# Reading a nanobody interface on dihydroneopterin aldolase

The target is 7,8-dihydroneopterin aldolase from Aquirufa.

Target sequence: MANYQVSIDDIRIFAFHGLYPEERILGNWYTLDVVVESETQPAFSDDIANTIDYSQIYAICKQLMAEPVDLLETVAEAIAQKIKSELTEEVAVLVQISKENPPMGVSAGRSTVVYRLD

Starting nanobody, numbered sequentially rather than by an antibody scheme: EVKLVESGGGLVQPGGSLRLSCAASGGTGPIIDEGWYRQTPGKQRDLVADIVIGDYLIYGDSVKGRFTISRDNTKNTVYLQMNSLKPEDTAVYYCARTESLGDNLFRPTEPYWGQGTQVTVSS

Predicted complex (target, then binder):
């Protein structure tokens, strides 16, 4: 049985998440990747690449990223839940969030969280 | 380069109304989002209202039902109508715009920010 995955990659949003005061005041760029997976549609019945409204996904990400949180896991879960609740089909949602150039304690210049909601 | 100029701030009594304007000039890419943020001293900058590509409207929870964002494309101007103002709405309000970089709608430029306009709600 075929599964469909549609991804929207490289969504960049400026936001003010983090535990440190500098992060809350100065903000950071975040890169979000969103994957939606459906098991209920055959591969050739619809144009799956056009079933996701990019603007709707961006708007959800922007709205939830606008509320600062301490941990990226919190907002990643919230985004996945919101996307799943707004789609009418039963889907799995994966949200990956990466913080660019964290202001303190940088080991590799990025911090990444992945959250999957089935 | 995008230049944003806010106007319409001021002093108003609780329950009153103000209309903020943000006139934009310049810019070469598609607009990803544009709208309003606010900040009080010592706090983070909070989203107030945003018009997102695809005409999605976003409002902060504390302003839903009281504030309305709109755009006049002929004047390249974004408005924030603020009704039923409360002392908690006192802040510096900033207009912001993010444009796409090249052909990738999700590769934004750095945000463009206005200078900010003070809104004070007190009796």
């Amino acid at each position: 049985m075929a599964n469909y995955q549609v991804s929207i990659d490289d969504i960049r949003i400026f936001a003010f998440h983090g535990l440190y005061p500098e992060e809350r005041i100065l903000g950071n760029w975040y890169t979000l990747d969103v994957v939606v997976e459906s098991e209920t549609q055959p591969a050739f019945s619809d144009d799956i690449a056009n079933t996701i409204d990019y603007s709707q996904i961006y708007a959800i990400c922007k709205q939830l990223m606008a509320e600062p949180v301490d941990l990226l896991e919190t907002v990643a879960e919230a985004i996945a839940q919101k996307i799943k609740s707004e789609l009418t089909e039963e889907v799995a949602v994966l949200v990956q969030i990466s913080k660019e150039n964290p202001p303190m304690g940088v080991s590799a210049g990025r911090s990444t969280v992945v959250y999957r909601l089935d | 380069e995008v230049k944003l100029v806010e106007s319409g701030g001021g002093l108003v009594q609780p329950g009153g109304s103000l209309r903020l304007s943000c006139a934009a000039s310049g810019g070469t890419g598609p607009i990803i989002d544009e709208g309003w943020y606010r900040q009080t001293p010592g706090k983070q900058r909070d989203l107030v209202a945003d018009i997102v590509i695809g005409d999605y409207l976003i409002y902060g929870d504390s302003v839903k039902g009281r504030f309305t964002i709109s755009r006049d494309n002929t004047k390249n101007t974004v408005y924030l109508q603020m009704n039923s103002l409360k002392p908690e709405d006192t802040a510096v309000y900033y207009c912001a715009r993010t444009e796409s970089l090249g052909d990738n709608l999700f590769r934004p430029t750095e945000p463009y920010w206005g200078q900010g306009t003070q809104v004070t709600v007190s009796s």

Every structure and effect described here comes from computational prediction of the interface, not from measurement.

## CDR2 and the target helix

The first mutation is V52T, in CDR2, where the binder's Val52 rests against the target's Tyr58 and Ala59. The predicted effect is positive, and this mutant becomes the template, the design on which further mutations are made. Thr52 keeps the Tyr58 contact, although the binder's Asp50 loses its salt bridge to target Lys62. A polar side chain of valine's size may suit this spot, but the contacts alone do not explain the gain.

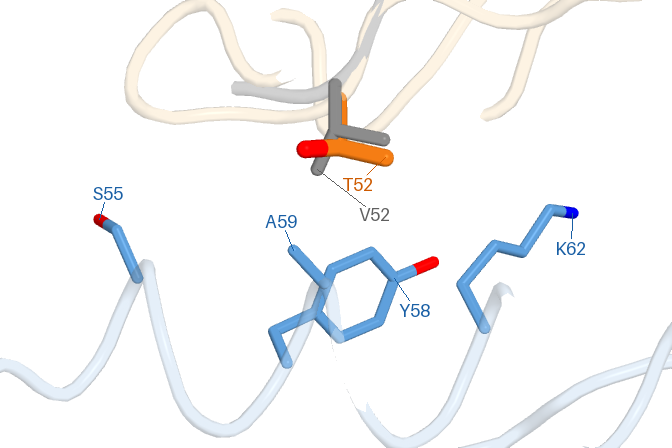
V52T, with the old side chain in gray, the new one in orange, and target Ser55, Tyr58, Ala59 and Lys62 in blue. Each close-up shows one of several predicted models, with close polar atoms joined by dashes; some don't hold up in repeat predictions, and the text doesn't count them.

T52W replaces that threonine, which touches target Tyr58, with tryptophan. The mutant is predicted to bind far more weakly, so Thr52 stays. No reliable binding arrangement emerges, perhaps because the indole ring has no room against the helix.

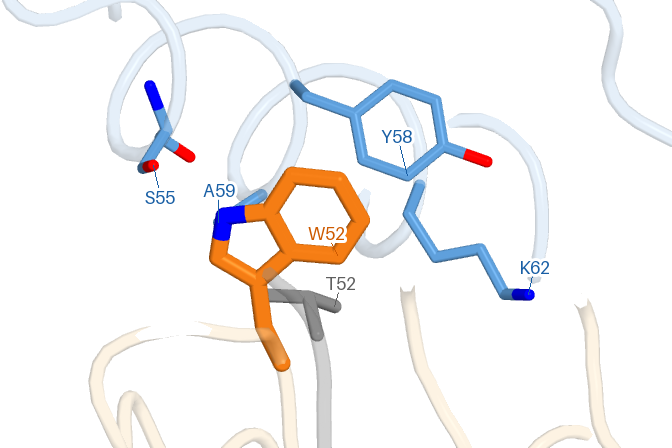
T52W beside target Ser55, Tyr58, Ala59 and Lys62.

Y56A shortens the binder's Tyr56, which hydrogen-bonds to target Asp53 and lies across Ser55, Gln56 and Ala59. The predicted effect is strongly negative, and the template is unchanged. The nanobody can no longer be placed with confidence, probably because a methyl group cannot cover the surface that the ring did.

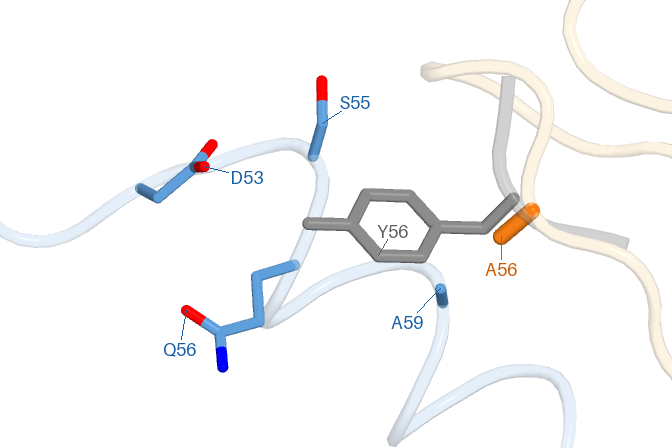
Y56A with target Asp53, Ser55, Gln56 and Ala59.

G54L adds a side chain to the binder's Gly54, which only grazes target Ser55. Predicted binding is much weaker, so the glycine remains. The modelled complex is uncertain; leucine may crowd the target or disfavor a loop shape that glycine adopts easily.

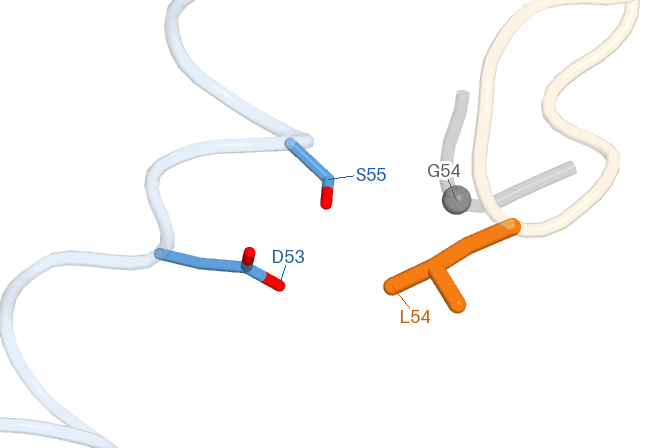
G54L near target Asp53 and Ser55.

## Across the three loops

I58T+P108W changes the binder's Ile58, which contacts target Lys62 and Gln63, and its CDR3 residue Pro108, which sits against target Arg12. The pair has a large negative predicted effect and is dropped. With no dependable structure, the cause is open: a smaller hydrophobic surface at 58, added bulk at 108, or both.

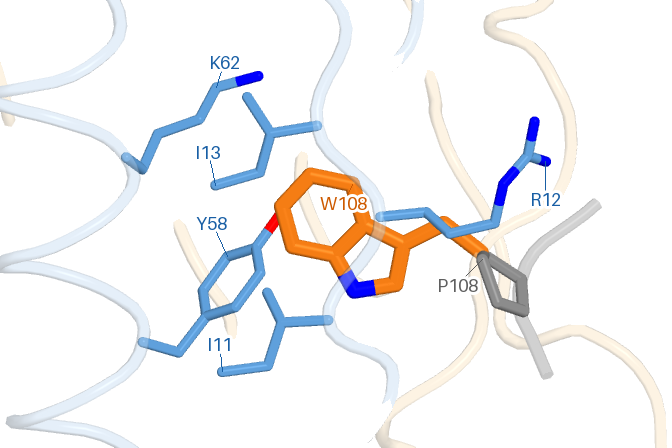
P108W overlaid on the template's pose, with target Ile11, Arg12, Ile13, Tyr58 and Lys62.

Y56W+R107G alters the binder's Tyr56, still bonded to target Asp53 and covering the helix, and its Arg107, which has no consistent partner in this template. This mutant is predicted to bind more tightly, and both mutations carry forward. Trp56 covers the same helix residues but hydrogen-bonds to target Ser55, while Gly107 brushes target Asp10 and Arg12.

Elsewhere, binder Asp33 settles against target Tyr58, and binder Asp61 is no longer near the like-charged target Glu67. Binder Pro108 loses its contact with target Arg12, and binder Glu110 its hydrogen bond to target Trp29. A broader ring or a more flexible CDR3 could be responsible, but the pair does not separate them.

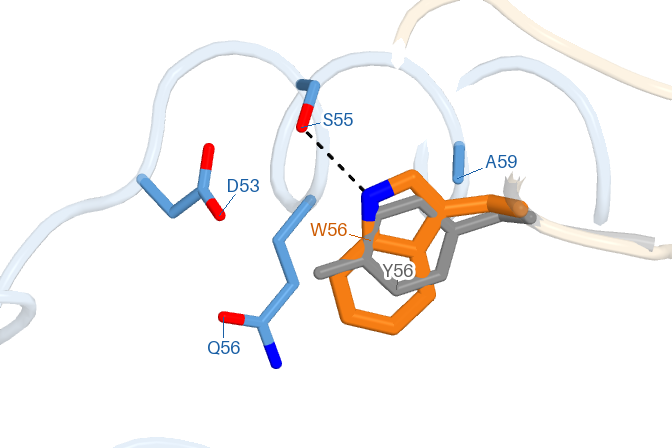
Y56W against target Asp53, Ser55, Gln56 and Ala59.

I32Y+T52I changes two binder residues that touch target Tyr58: Ile32 in CDR1, and Thr52, which now also reaches target Lys62. The predicted effect is sharply negative, and neither mutation is kept. The prediction yields no convincing complex. Both side chains grow, so crowding around Tyr58 is plausible.

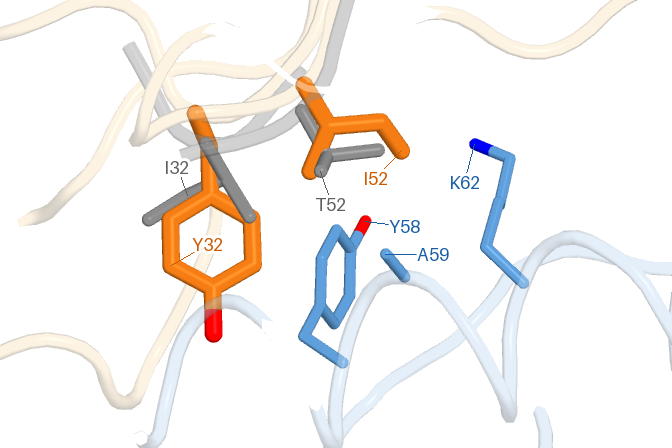
I32Y+T52I with target Tyr58, Ala59 and Lys62.

D33Q swaps out the binder's Asp33, which nestles against target Tyr58 and Lys62, hydrogen-bonding to the first and forming a salt bridge with the second. The mutant is expected to bind far more weakly, and Asp33 stays. Its position on the target becomes uncertain. Glutamine is longer and neutral, so it probably cannot reproduce that combination of fit and charge.

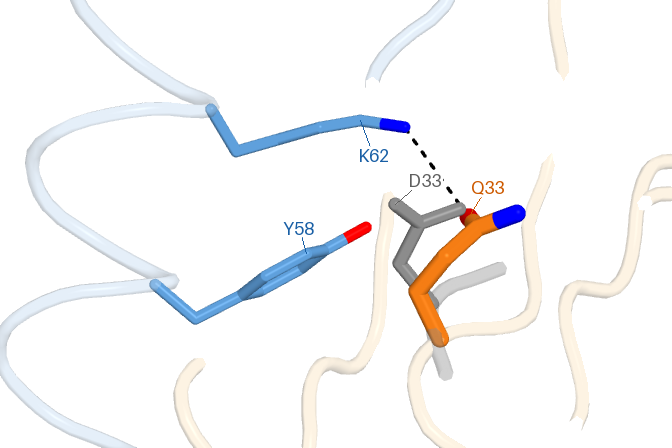
D33Q next to target Tyr58 and Lys62.

## The target's aromatic side chains

P111L replaces the binder's Pro111, a CDR3 residue lying against target Trp29. Here the predicted effect is positive, and Leu111 joins the template. It touches both Phe14 and Trp29 on the target's strands. Nearby, binder Thr109 gains a backbone hydrogen bond to target Arg12 and contacts with Arg12 and Trp29. Leucine likely reaches further across the aromatic patch, and removing proline's constraint may let the loop settle.

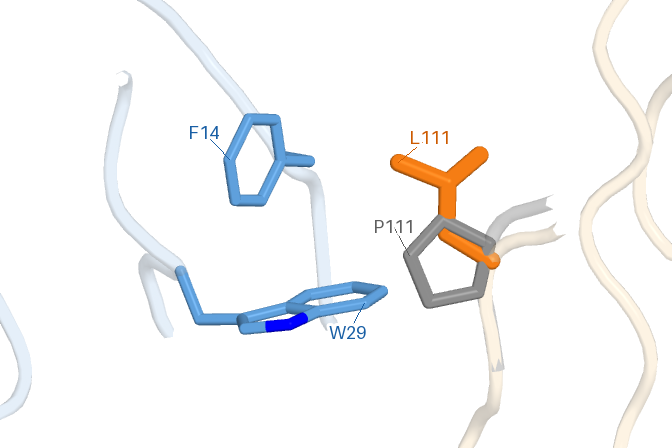
P111L beside target Phe14 and Trp29.

D33Y puts an aromatic ring in place of the binder's Asp33, the partner of target Tyr58 and Lys62. Much weaker binding is predicted, so the template stands. As with glutamine, no trustworthy arrangement appears. Both replacements are larger and uncharged, which suggests that this site needs a short acidic residue.

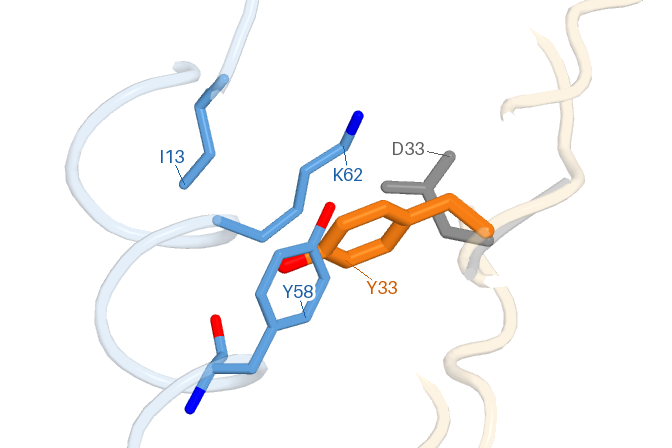
D33Y overlaid on the template's pose, with target Ile13, Tyr58 and Lys62.

I53L moves the branch point of the binder's Ile53, which leans on target Ser55 and Tyr58. The predicted effect is neutral, and Ile53 is retained. Leucine meets the same residues, so either hydrophobic shape seems to serve.

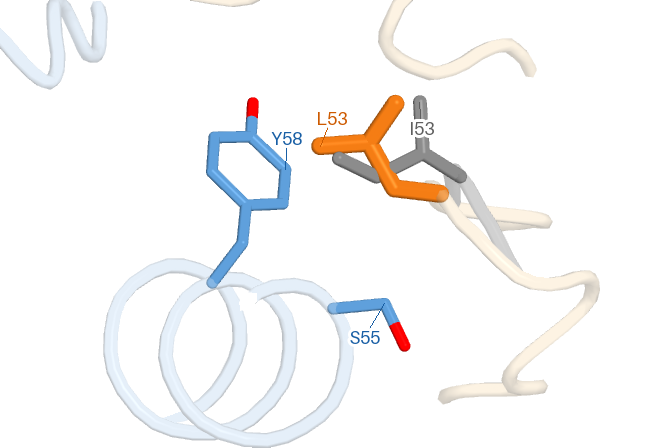
I53L with target Ser55 and Tyr58.

I32Y, now on its own, changes the binder's Ile32 where it meets target Tyr58. Predicted binding is essentially unchanged, and the template keeps isoleucine. Tyr32 still touches Tyr58, although binder Phe106 loses contact with target Ile8, Ile11 and Tyr58. This tolerance points to T52I, or the combination, as the trouble in I32Y+T52I, with the caveat that the template has since gained Leu111.

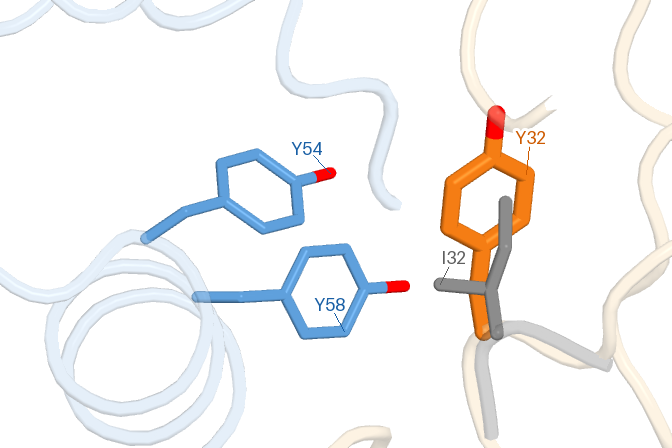
I32Y near target Tyr54 and Tyr58.

## From the helix to the strands

W56Y+T98V changes the binder's Trp56, which covers target Ser55, Gln56 and Ala59 and hydrogen-bonds to Ser55, and its Thr98, which just reaches target Lys62. The mutant is predicted to bind about as tightly as the template and is not adopted. Tyr56 covers the same stretch and bonds to target Asp53, while Val98 makes no lasting contact.

In CDR3, Gly107 loses a backbone hydrogen bond with target Asp10, and Thr109 trades its packing on target Arg12 and Trp29 for a hydrogen bond to Arg12. Either ring appears workable at 56. That hints that R107G mattered in the earlier pair, though no mutant isolates it.

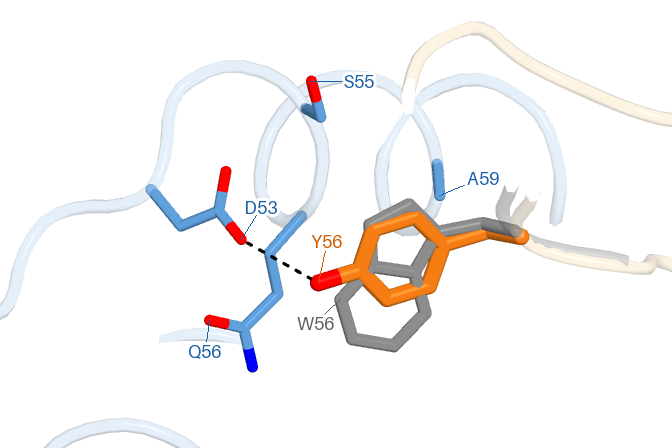
W56Y against target Asp53, Ser55, Gln56 and Ala59.

I58G removes the side chain of the binder's Ile58, which spans target Ala59, Lys62 and Gln63. The predicted effect is negative, so Ile58 stays. Gly58 makes only a glancing contact with Gln63. Binder Tyr59 gains a backbone hydrogen bond to target Gln63, and binder Thr109 again swaps packing for a hydrogen bond to target Arg12, but these apparently cannot replace the lost hydrophobic cover.

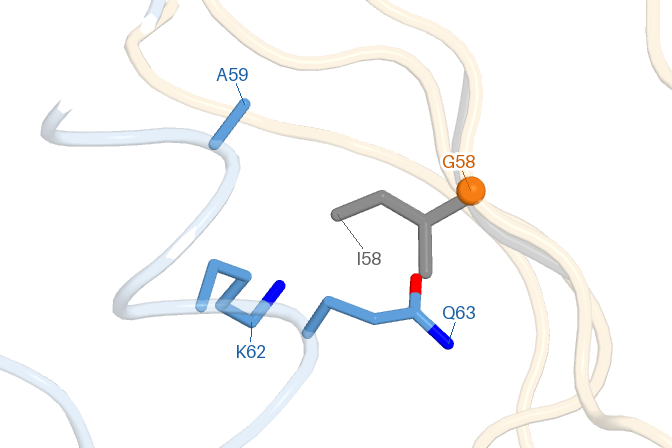
I58G with target Ala59, Lys62 and Gln63.

I32F substitutes phenylalanine for the binder's Ile32, beside target Tyr58. The computed effect is negligible, leaving the template as it is. Phe32 keeps that contact, and binder Ile53 picks up target Tyr54. Meanwhile, binder Ile58 slips off target Ala59, and binder Phe106 off target Ile8 and Ile11. As with tyrosine, a ring seems to fit without any net benefit.

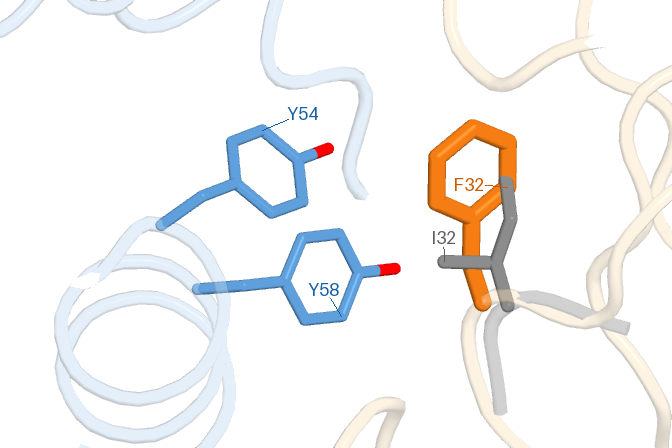
I32F near target Tyr54 and Tyr58.

T109M replaces the binder's Thr109, which touches target Arg12 and Trp29 and makes a backbone hydrogen bond to Arg12. Predicted binding holds steady, and threonine is kept. Met109 contacts only Arg12, and binder Phe106 leaves target Tyr58. The contacts do not explain why these losses cost so little.

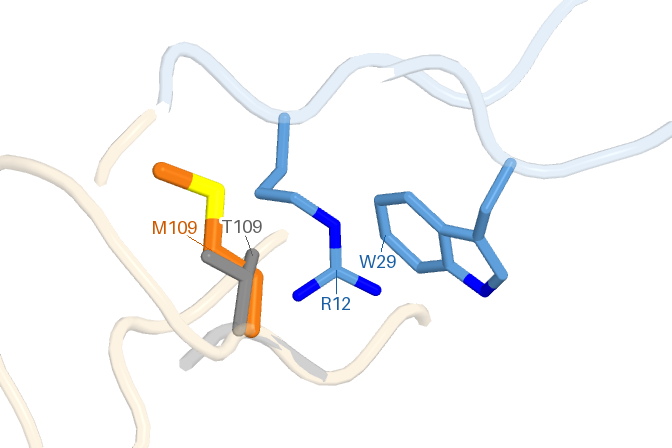
T109M beside target Arg12 and Trp29.

## The whole interface

The best design in the series carries V52T+Y56W+R107G+P111L. It is predicted to bind far more tightly than the starting nanobody, and its interface is modelled with confidence.

Final sequence: EVKLVESGGGLVQPGGSLRLSCAASGGTGPIIDEGWYRQTPGKQRDLVADITIGDWLIYGDSVKGRFTISRDNTKNTVYLQMNSLKPEDTAVYYCARTESLGDNLFGPTELYWGQGTQVTVSS

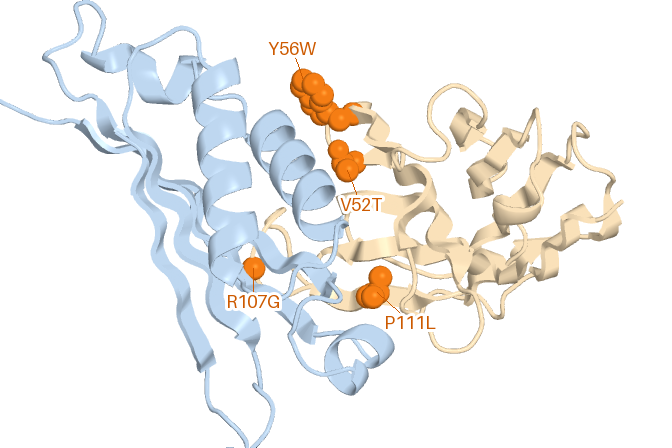
The final complex, with the target in pale blue, the binder in pale orange, and side chains that differ from the start as orange spheres.

On the target's helix, the predictions favor a close polar fit around Tyr58 and Lys62. The binder's short, acidic Asp33 engages both. In the final model, binder Asp50 also forms a salt bridge with Lys62, and binder Tyr37 adds a hydrogen bond. Around this center, CDR2 does best with a small threonine at 52, isoleucine or leucine at 53, glycine at 54, an aromatic ring at 56 and a hydrophobic side chain such as isoleucine at 58.

On the strands, the predictions favor leucine at binder position 111, covering target Phe14 and Trp29. It is accompanied by backbone hydrogen bonds from binder Gly107 and Thr109 to target Asp10 and Arg12. Binder positions 32 and 109 leave some room for variation.

The changes to avoid, by these predictions, are larger neutral residues at binder position 33, extra bulk at 52 or 54, and stripping back the side chains at 56 or 58.